The target is an aspartate/glutamate leucyltransferase from unclassified Gammaproteobacteria: MTSETSIRLYQSPEQPCDYLPGQIAGSQFIDPSLALSTSLYSMLAAYGFRRSGSQIYRPMCQNCSACIATRLSVSHFTPSRNQRRILKKNSDVRLSIQTASYNDERYELYCRYQQSRHAGGTMADSTPADFSNFLMSDWCETKFFEYRITGKLAAVAVTDFLETGFSAVYTFFDPELSARSLGVFSVLQQIEEAKKREMQWLYLGYWIEQCRKMSYKTNYQPLEGFIEDRWQTIAQKKIKP

The starting design is a 64-residue minibinder: MKFKFKVPPIPEEPLKKYKKPNLTEEDFEELYEELLKETGDEQEAKNIFKIILFLLGYPNYEFF

Computed backbone of the complex, before any changes:
Amino acid sequence: MTSETSIRLYQSPEQPCDYLPGQIAGSQFIDPSLALSTSLYSMLAAYGFRRSGSQIYRPMCQNCSACIATRLSVSHFTPSRNQRRILKKNSDVRLSIQTASYNDERYELYCRYQQSRHAGGTMADSTPADFSNFLMSDWCETKFFEYRITGKLAAVAVTDFLETGFSAVYTFFDPELSARSLGVFSVLQQIEEAKKREMQWLYLGYWIEQCRKMSYKTNYQPLEGFIEDRWQTIAQKKIKP
Amino acid sequence: MKFKFKVPPIPEEPLKKYKKPNLTEEDFEELYEELLKETGDEQEAKNIFKIILFLLGYPNYEFF
Repeated sequence: MTSETSIRLYQSPEQPCDYLPGQIAGSQFIDPSLALSTSLYSMLAAYGFRRSGSQIYRPMCQNCSACIATRLSVSHFTPSRNQRRILKKNSDVRLSIQTASYNDERYELYCRYQQSRHAGGTMADSTPADFSNFLMSDWCETKFFEYRITGKLAAVAVTDFLETGFSAVYTFFDPELSARSLGVFSVLQQIEEAKKREMQWLYLGYWIEQCRKMSYKTNYQPLEGFIEDRWQTIAQKKIKP
Repeated sequence: MKFKFKVPPIPEEPLKKYKKPNLTEEDFEELYEELLKETGDEQEAKNIFKIILFLLGYPNYEFF
């Protein structure tokens, strides 16, 4: 029996692209009335969709295809020399995997992280509701990978649990600890946890080849990108000083 | 299992009109009424309204 399920998407209006000057961006949003589940989400992730709050979306731009959904094969992953150095550097970091929820400690770290990313004194007013609405949903199995150093919360990686692996949704960390590379450390921990659970994939979000600050995603090998409706290998890209 | 996607557009004018700071309950009510008139369908208006609110920074505003 050939099985084909029709899903309604909504195409957003065009807006200037936040990443590539001169490009026009848009997104496709999954029908908000659709009853979402871990099973459906896992299948949609394989079509290049991601979660933000309660919504599932993917970029779909009229004349641009630069935003590439990425995933890495956790079973075939081997850390590089630099990644092993980062693991050793953070040997004092304790991981605990917690049910996603609001609390003041998490929110205060989130606000410090957001403030540091908006250097220059202008920042979004993030409320406790904004924290919850951005990171969580009523339907998704979301966990917080919490990283603590001598009991103090240093980083949180928002992780969606799929049938086929994890999605690394968002990571925030103490900006005063940037030398620890906690973002990289967290990805390495997410890979290890997915391997322990015999899962296939870690979804890393969208990658834009022309965007230098996203090039770090190609450091996790073997990496695949969703290009022309199929998953293809993405080679590691060297960064020149 | 395979998916076939049907992709109607979200109206541009309502999103532009309400892309401003400090939206009020009256703004949300007006927005929903405009979507209902444009779509002619309550469920479609609700779906588009939720997505527009998400795009405007109000992803879980409880209107209904």

The site centres on the target strand from E4 to Q11, which pairs with the binder's first strand through backbone hydrogen bonds. Binder F3 and F5 lie against a hydrophobic patch that includes target I7, L9 and Y47, while the binder's third helix covers target Y10, F29 and P32. All structures and binding outcomes here are computed from models of the complex, not measured.

Round 1 makes I10T, K50D, F54E and N60R in the starting design. In the binder's loops, I10 touches target Y10, Q11 and P13, and N60 hydrogen-bonds to target N133. On the third helix, K50 meets target P32, and F54 target F29, S52 and Q55. Predicted affinity falls sharply. Binder E54 retains only target Q55, and the other new residues make glancing contacts. Lost nonpolar packing is a likely cause, though no one edit can be blamed.

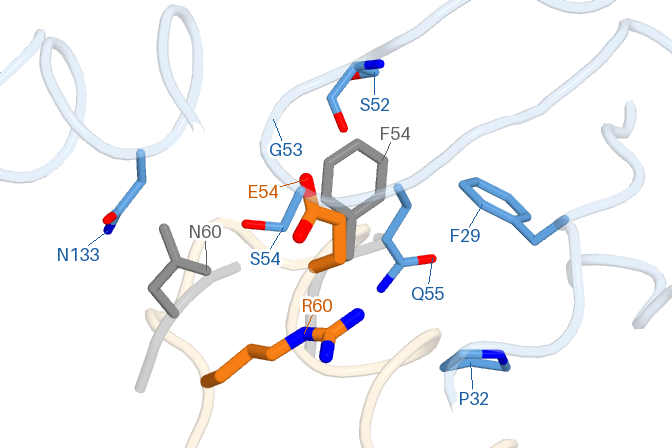
F54E and N60R near target F29, P32, Q55 and N133, with old side chains gray, new ones orange and target residues blue. Dashes in these pictures mark polar contacts in a single prediction; only those that persist from model to model count as bonds in the text.

Round 2 tries E12L in the first helix, where the glutamate rests against target P13. The variant is predicted to bind worse. Leucine still touches that proline, so the contacts do not explain the loss.

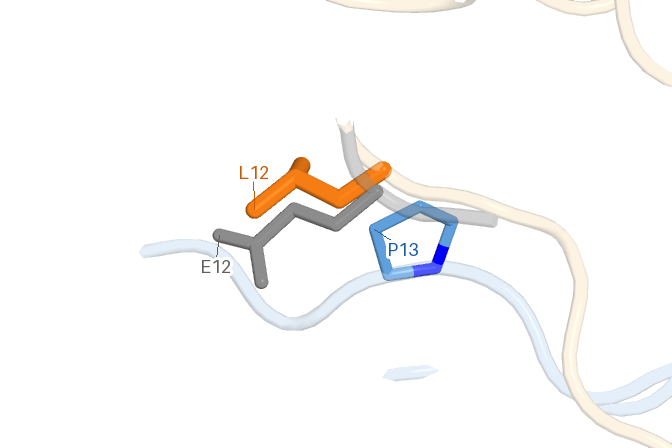
E12L beside target P13.

Round 3 combines K2R, P11V, K50P and I51Q. Binder K2 pairs with the backbone of target S3 and T5, loop residue P11 grazes target P13, K50 touches target P32, and I51 sits against target Y10, F29 and P32. Predicted affinity is far lower, and the binder can no longer be placed reliably. Proline may disrupt the third helix and glutamine may suit its hydrophobic partners poorly, but these effects cannot be separated.

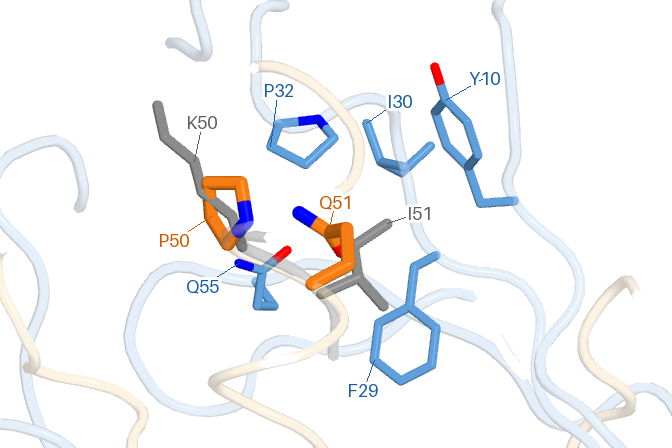
I51Q and K50P, laid onto the earlier design's pose, near target Y10, F29 and P32.

Round 4 makes L15F in the first helix, where leucine touches target P13. Predicted affinity rises, and this becomes the running best. The ring keeps that contact and reaches target Q15, while binder E12 leaves target P13. The larger side chain probably covers this target loop better.

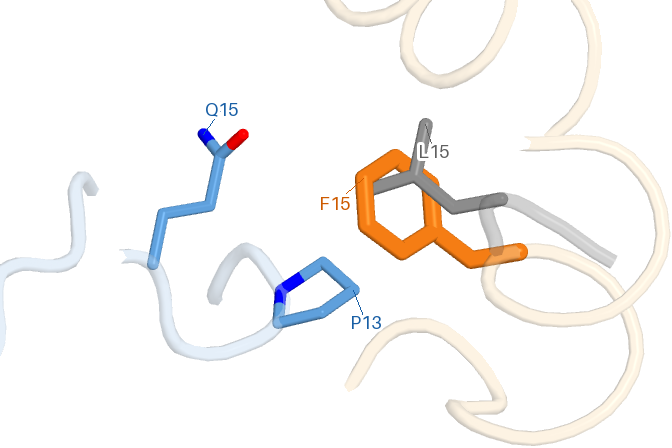
L15F with target P13 and Q15.

Round 5 tests F3L on the binder strand, where phenylalanine contacts target T5, I7, L40, M43, L44 and Y47. Predicted affinity is about the same, and the edit is not kept. Leucine gives up target T5 and L40 but holds the rest, including a backbone hydrogen bond to Y47, which suggests that a ring is unnecessary here.

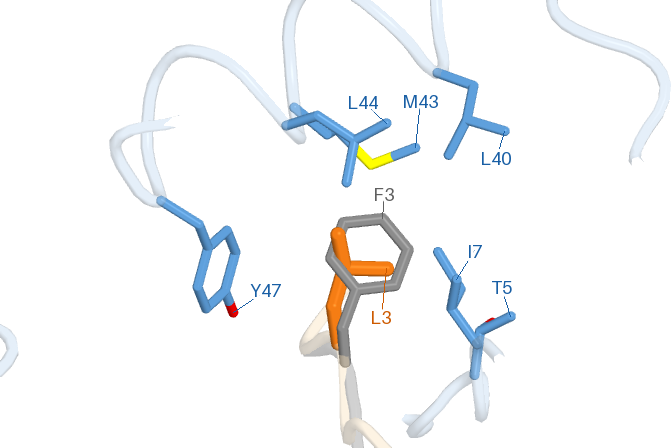
F3L among target T5, I7, L40, M43, L44 and Y47.

Round 6 introduces P9Y at the end of the binder strand, where proline only brushes target Q11. The edit is expected to help and joins the running best. Tyrosine lies against that glutamine, plausibly burying surface that proline leaves open.

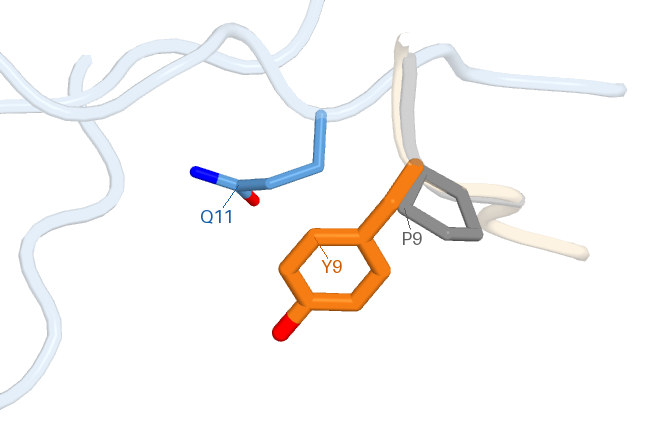
P9Y beside target Q11.

Round 7 applies F3L, K4N, I10A and K50R. Binder F3 occupies the hydrophobic patch, K4 pairs with target T5 and I7, I10 touches target Y10, Q11 and P13, and K50 meets target P32. This design is predicted to bind far worse. Binder N4 adds a hydrogen bond to target E4 and R50 still meets target P32, but A10 keeps only its backbone bond to target Q11. With F3L neutral alone, the missing isoleucine side chain is a reasonable but unproven suspect.

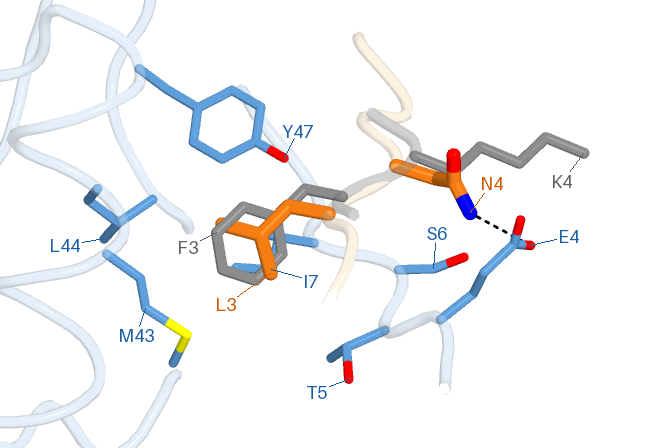
F3L and K4N near target E4, T5, I7, L44 and Y47.

Round 8 makes I51M, replacing the third-helix isoleucine that faces target Y10, F29 and P32. Predicted affinity falls steeply. Methionine keeps those partners and adds target Q55, while binder F54 loses target S52. These changes hardly explain so large a drop; perhaps the compact, branched isoleucine fits where a longer, flexible chain does not.

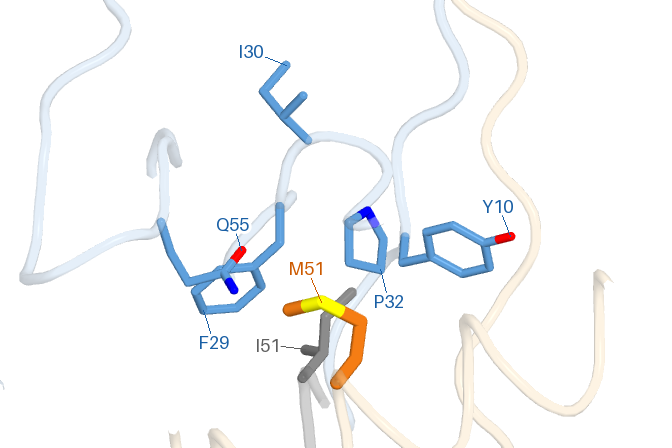
I51M with target Y10, F29, P32 and Q55.

Round 9 tries F15L, removing the ring that contacts target P13 and Q15. Predicted affinity is lower, so F15 stays. Leucine reaches only the proline, supporting the idea that fuller coverage of this loop matters.

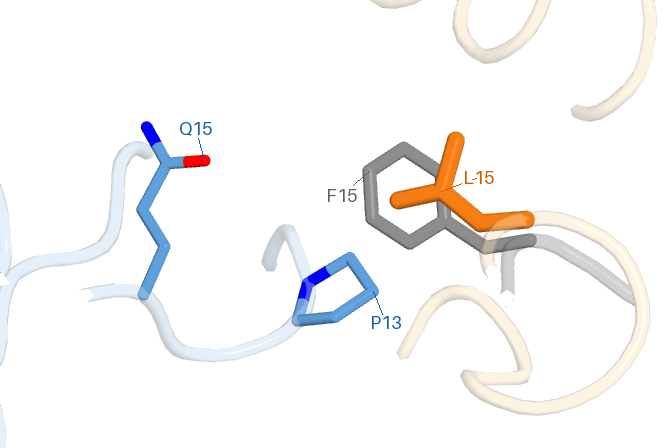
F15L with target P13 and Q15.

Round 10 combines Y9F, E44M, I48L and L55T. Binder Y9 lies on target Q11. In the third helix, E44 forms a salt bridge with target R8 and a hydrogen bond with target Y10, I48 touches that same tyrosine, and L55 meets target F29. The set is expected to hurt greatly. Binder L48 holds its contact, but M44 loses both polar bonds, F9 has no stable partner and T55 only skims the target. Binder P8 also loses its backbone bond to target Q11. Any of these losses could contribute.

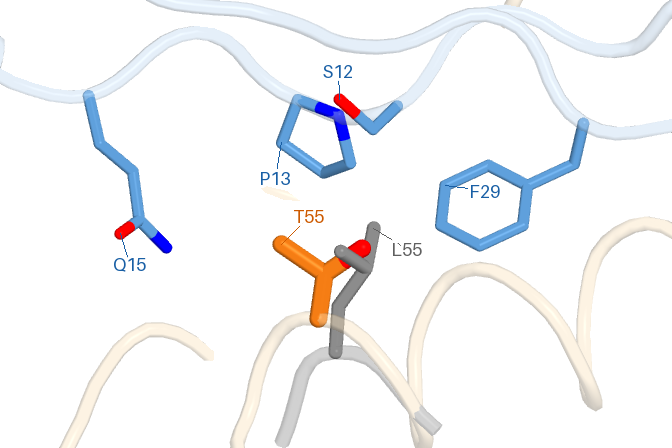
L55T near target S12, P13, Q15 and F29.

Round 11 makes K6R, K19E, E44D and L55A. Binder K6 pairs with the backbone of target I7 and L9, loop residue K19 hydrogen-bonds to target Q15, E44 engages target R8 and Y10, and L55 touches target F29. Predicted affinity is much lower. Binder D44 preserves the glutamate's interactions, but E19 and A55 make no lasting contact, and R6 puts positive charge near target R8. Repulsion and lost packing may both play a part.

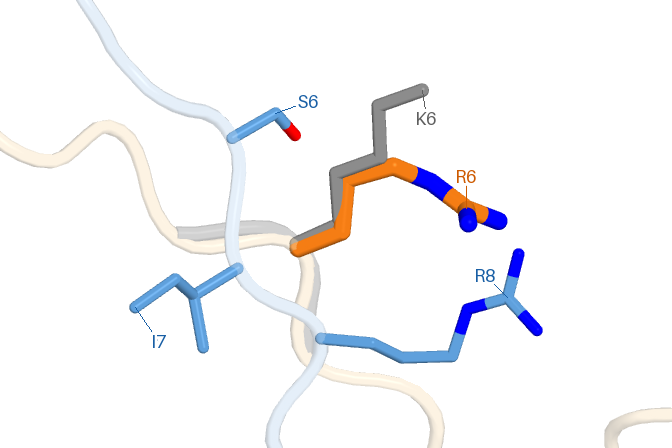
K6R beside target S6, I7 and R8.

Round 12 tests K19E alone, replacing the lysine that bonds to target Q15. Predicted affinity barely changes, and the running best keeps K19. Glutamate just grazes target Q15, and binder F15 loses touch with it too. That contact therefore seems dispensable, and the advantage of F15 may lie more in how it covers target P13.

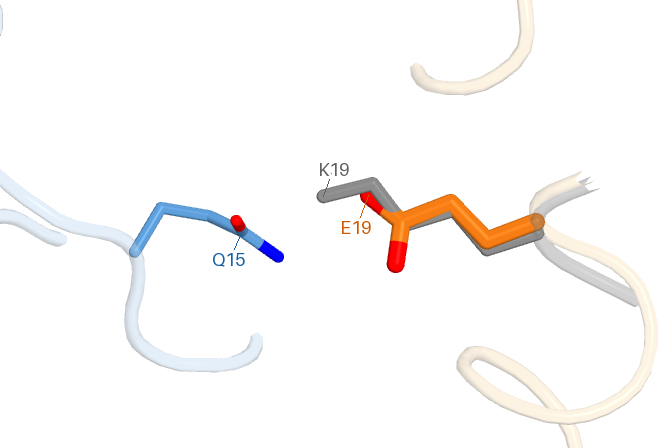
K19E beside target Q15.

Round 13 makes F5M on the binder strand, where the ring contacts target I7, L9, Y47 and F49. The variant is predicted to bind worse. Methionine retains only target L9, suggesting that it cannot fill the patch as a broad aromatic ring does.

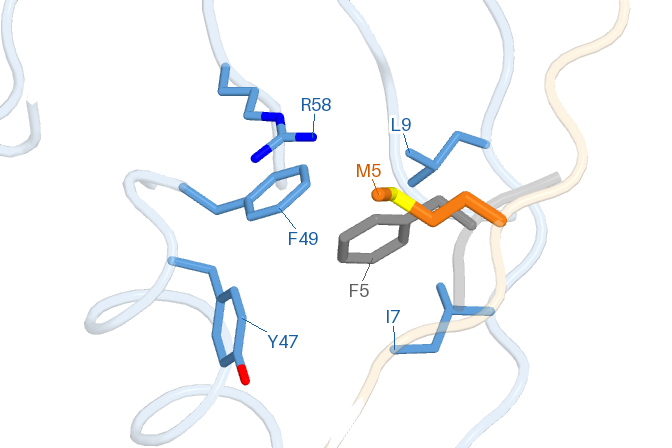
F5M among target I7, L9, Y47, F49 and R58.

Round 14 tries K6D, at a strand position that pairs with target I7 and L9 through its backbone. Predicted affinity is higher, and the edit is carried forward. Aspartate keeps the pairing and adds a salt bridge to target R8. Complementary charge is the likely reason, consistent with the like-charge approach seen with arginine here.

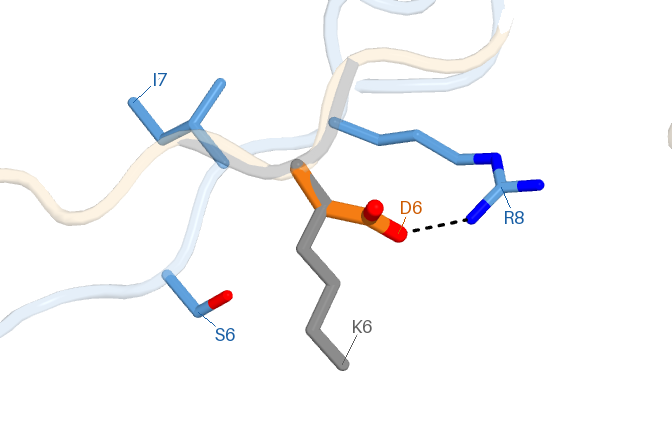
K6D beside target S6, I7 and R8.

Round 15 applies F3L, P8L, E44D and L55I. Binder F3 sits in the hydrophobic patch, P8 and E44 both contact target R8 and Y10, and L55 touches target F29. Predicted affinity rises, and all four enter the running best. Binder L3, D44 and I55 largely preserve the old contacts, L8 adds a backbone hydrogen bond to target L9, and F5 gains target L44, although V7 loses target Q11 and Q28. Unlike proline, leucine has a backbone NH to donate, so better strand pairing may explain the gain, but P8L is not tested alone.

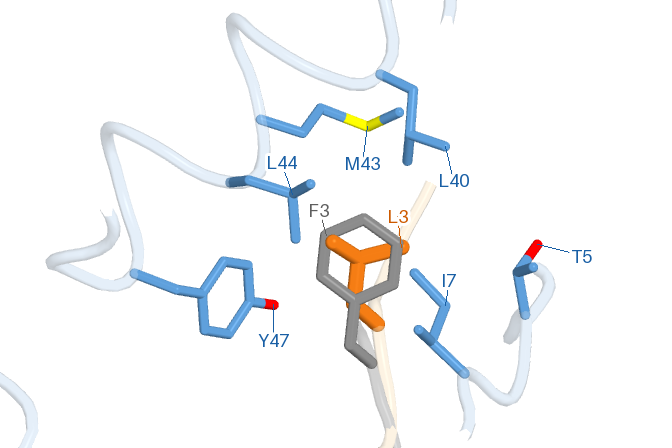
F3L against target T5, I7, L40, M43, L44 and Y47.

Round 16 makes F5Y, adding a hydroxyl to the ring that contacts target I7, L9, L44, Y47 and F49. Predicted affinity is essentially unchanged, so F5 stays. Tyrosine keeps target L9 and F49 and trades the others for R58. Either aromatic ring seems acceptable here.

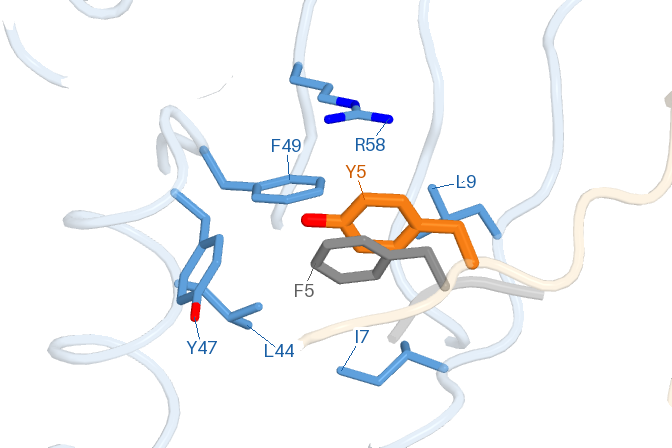
F5Y among target I7, L9, L44, Y47, F49 and R58.

The overall best is the round 15 design, which carries F3L, K6D, P8L, P9Y, L15F, E44D and L55I. Its interface is modelled with confidence, and it is predicted to bind far better than the start: MKLKFDVLYIPEEPFKKYKKPNLTEEDFEELYEELLKETGDEQDAKNIFKIILFILGYPNYEFF

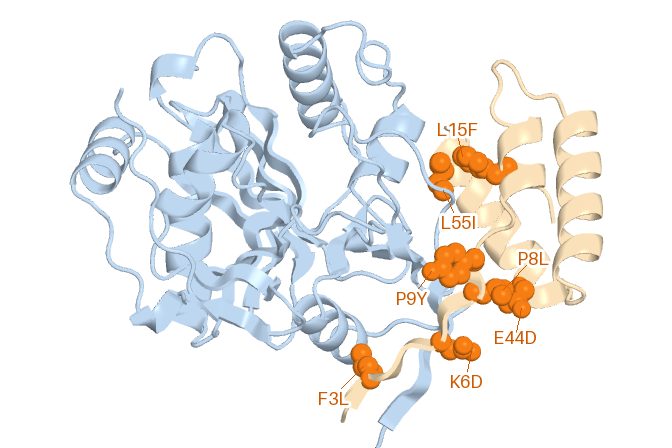
The whole final complex, with the target pale blue, the binder pale orange and side chains that differ from the start as orange spheres.

Against this target, the predictions favor a binder strand that pairs along the target's own, with leucine or phenylalanine at binder position 3 and an aromatic ring at 5 for the hydrophobic patch. They favor aspartate at 6 facing target R8, tyrosine at 9 against target Q11 and phenylalanine at 15 over target P13. A backbone donor at 8 and isoleucine at 10 also look useful, though that evidence comes from combined edits.

On the third helix, the predictions favor isoleucine at 51 against target Y10, F29 and P32. Less certainly, they favor an acidic residue at 44 for target R8 and Y10, with phenylalanine at 54 and leucine or isoleucine at 55 for target F29. Methionine at 5 or 51 and leucine at 12 or 15 are expected to hurt. The combined edits also argue against positive charge at 6, small side chains at 10 or 55, and proline within the third helix.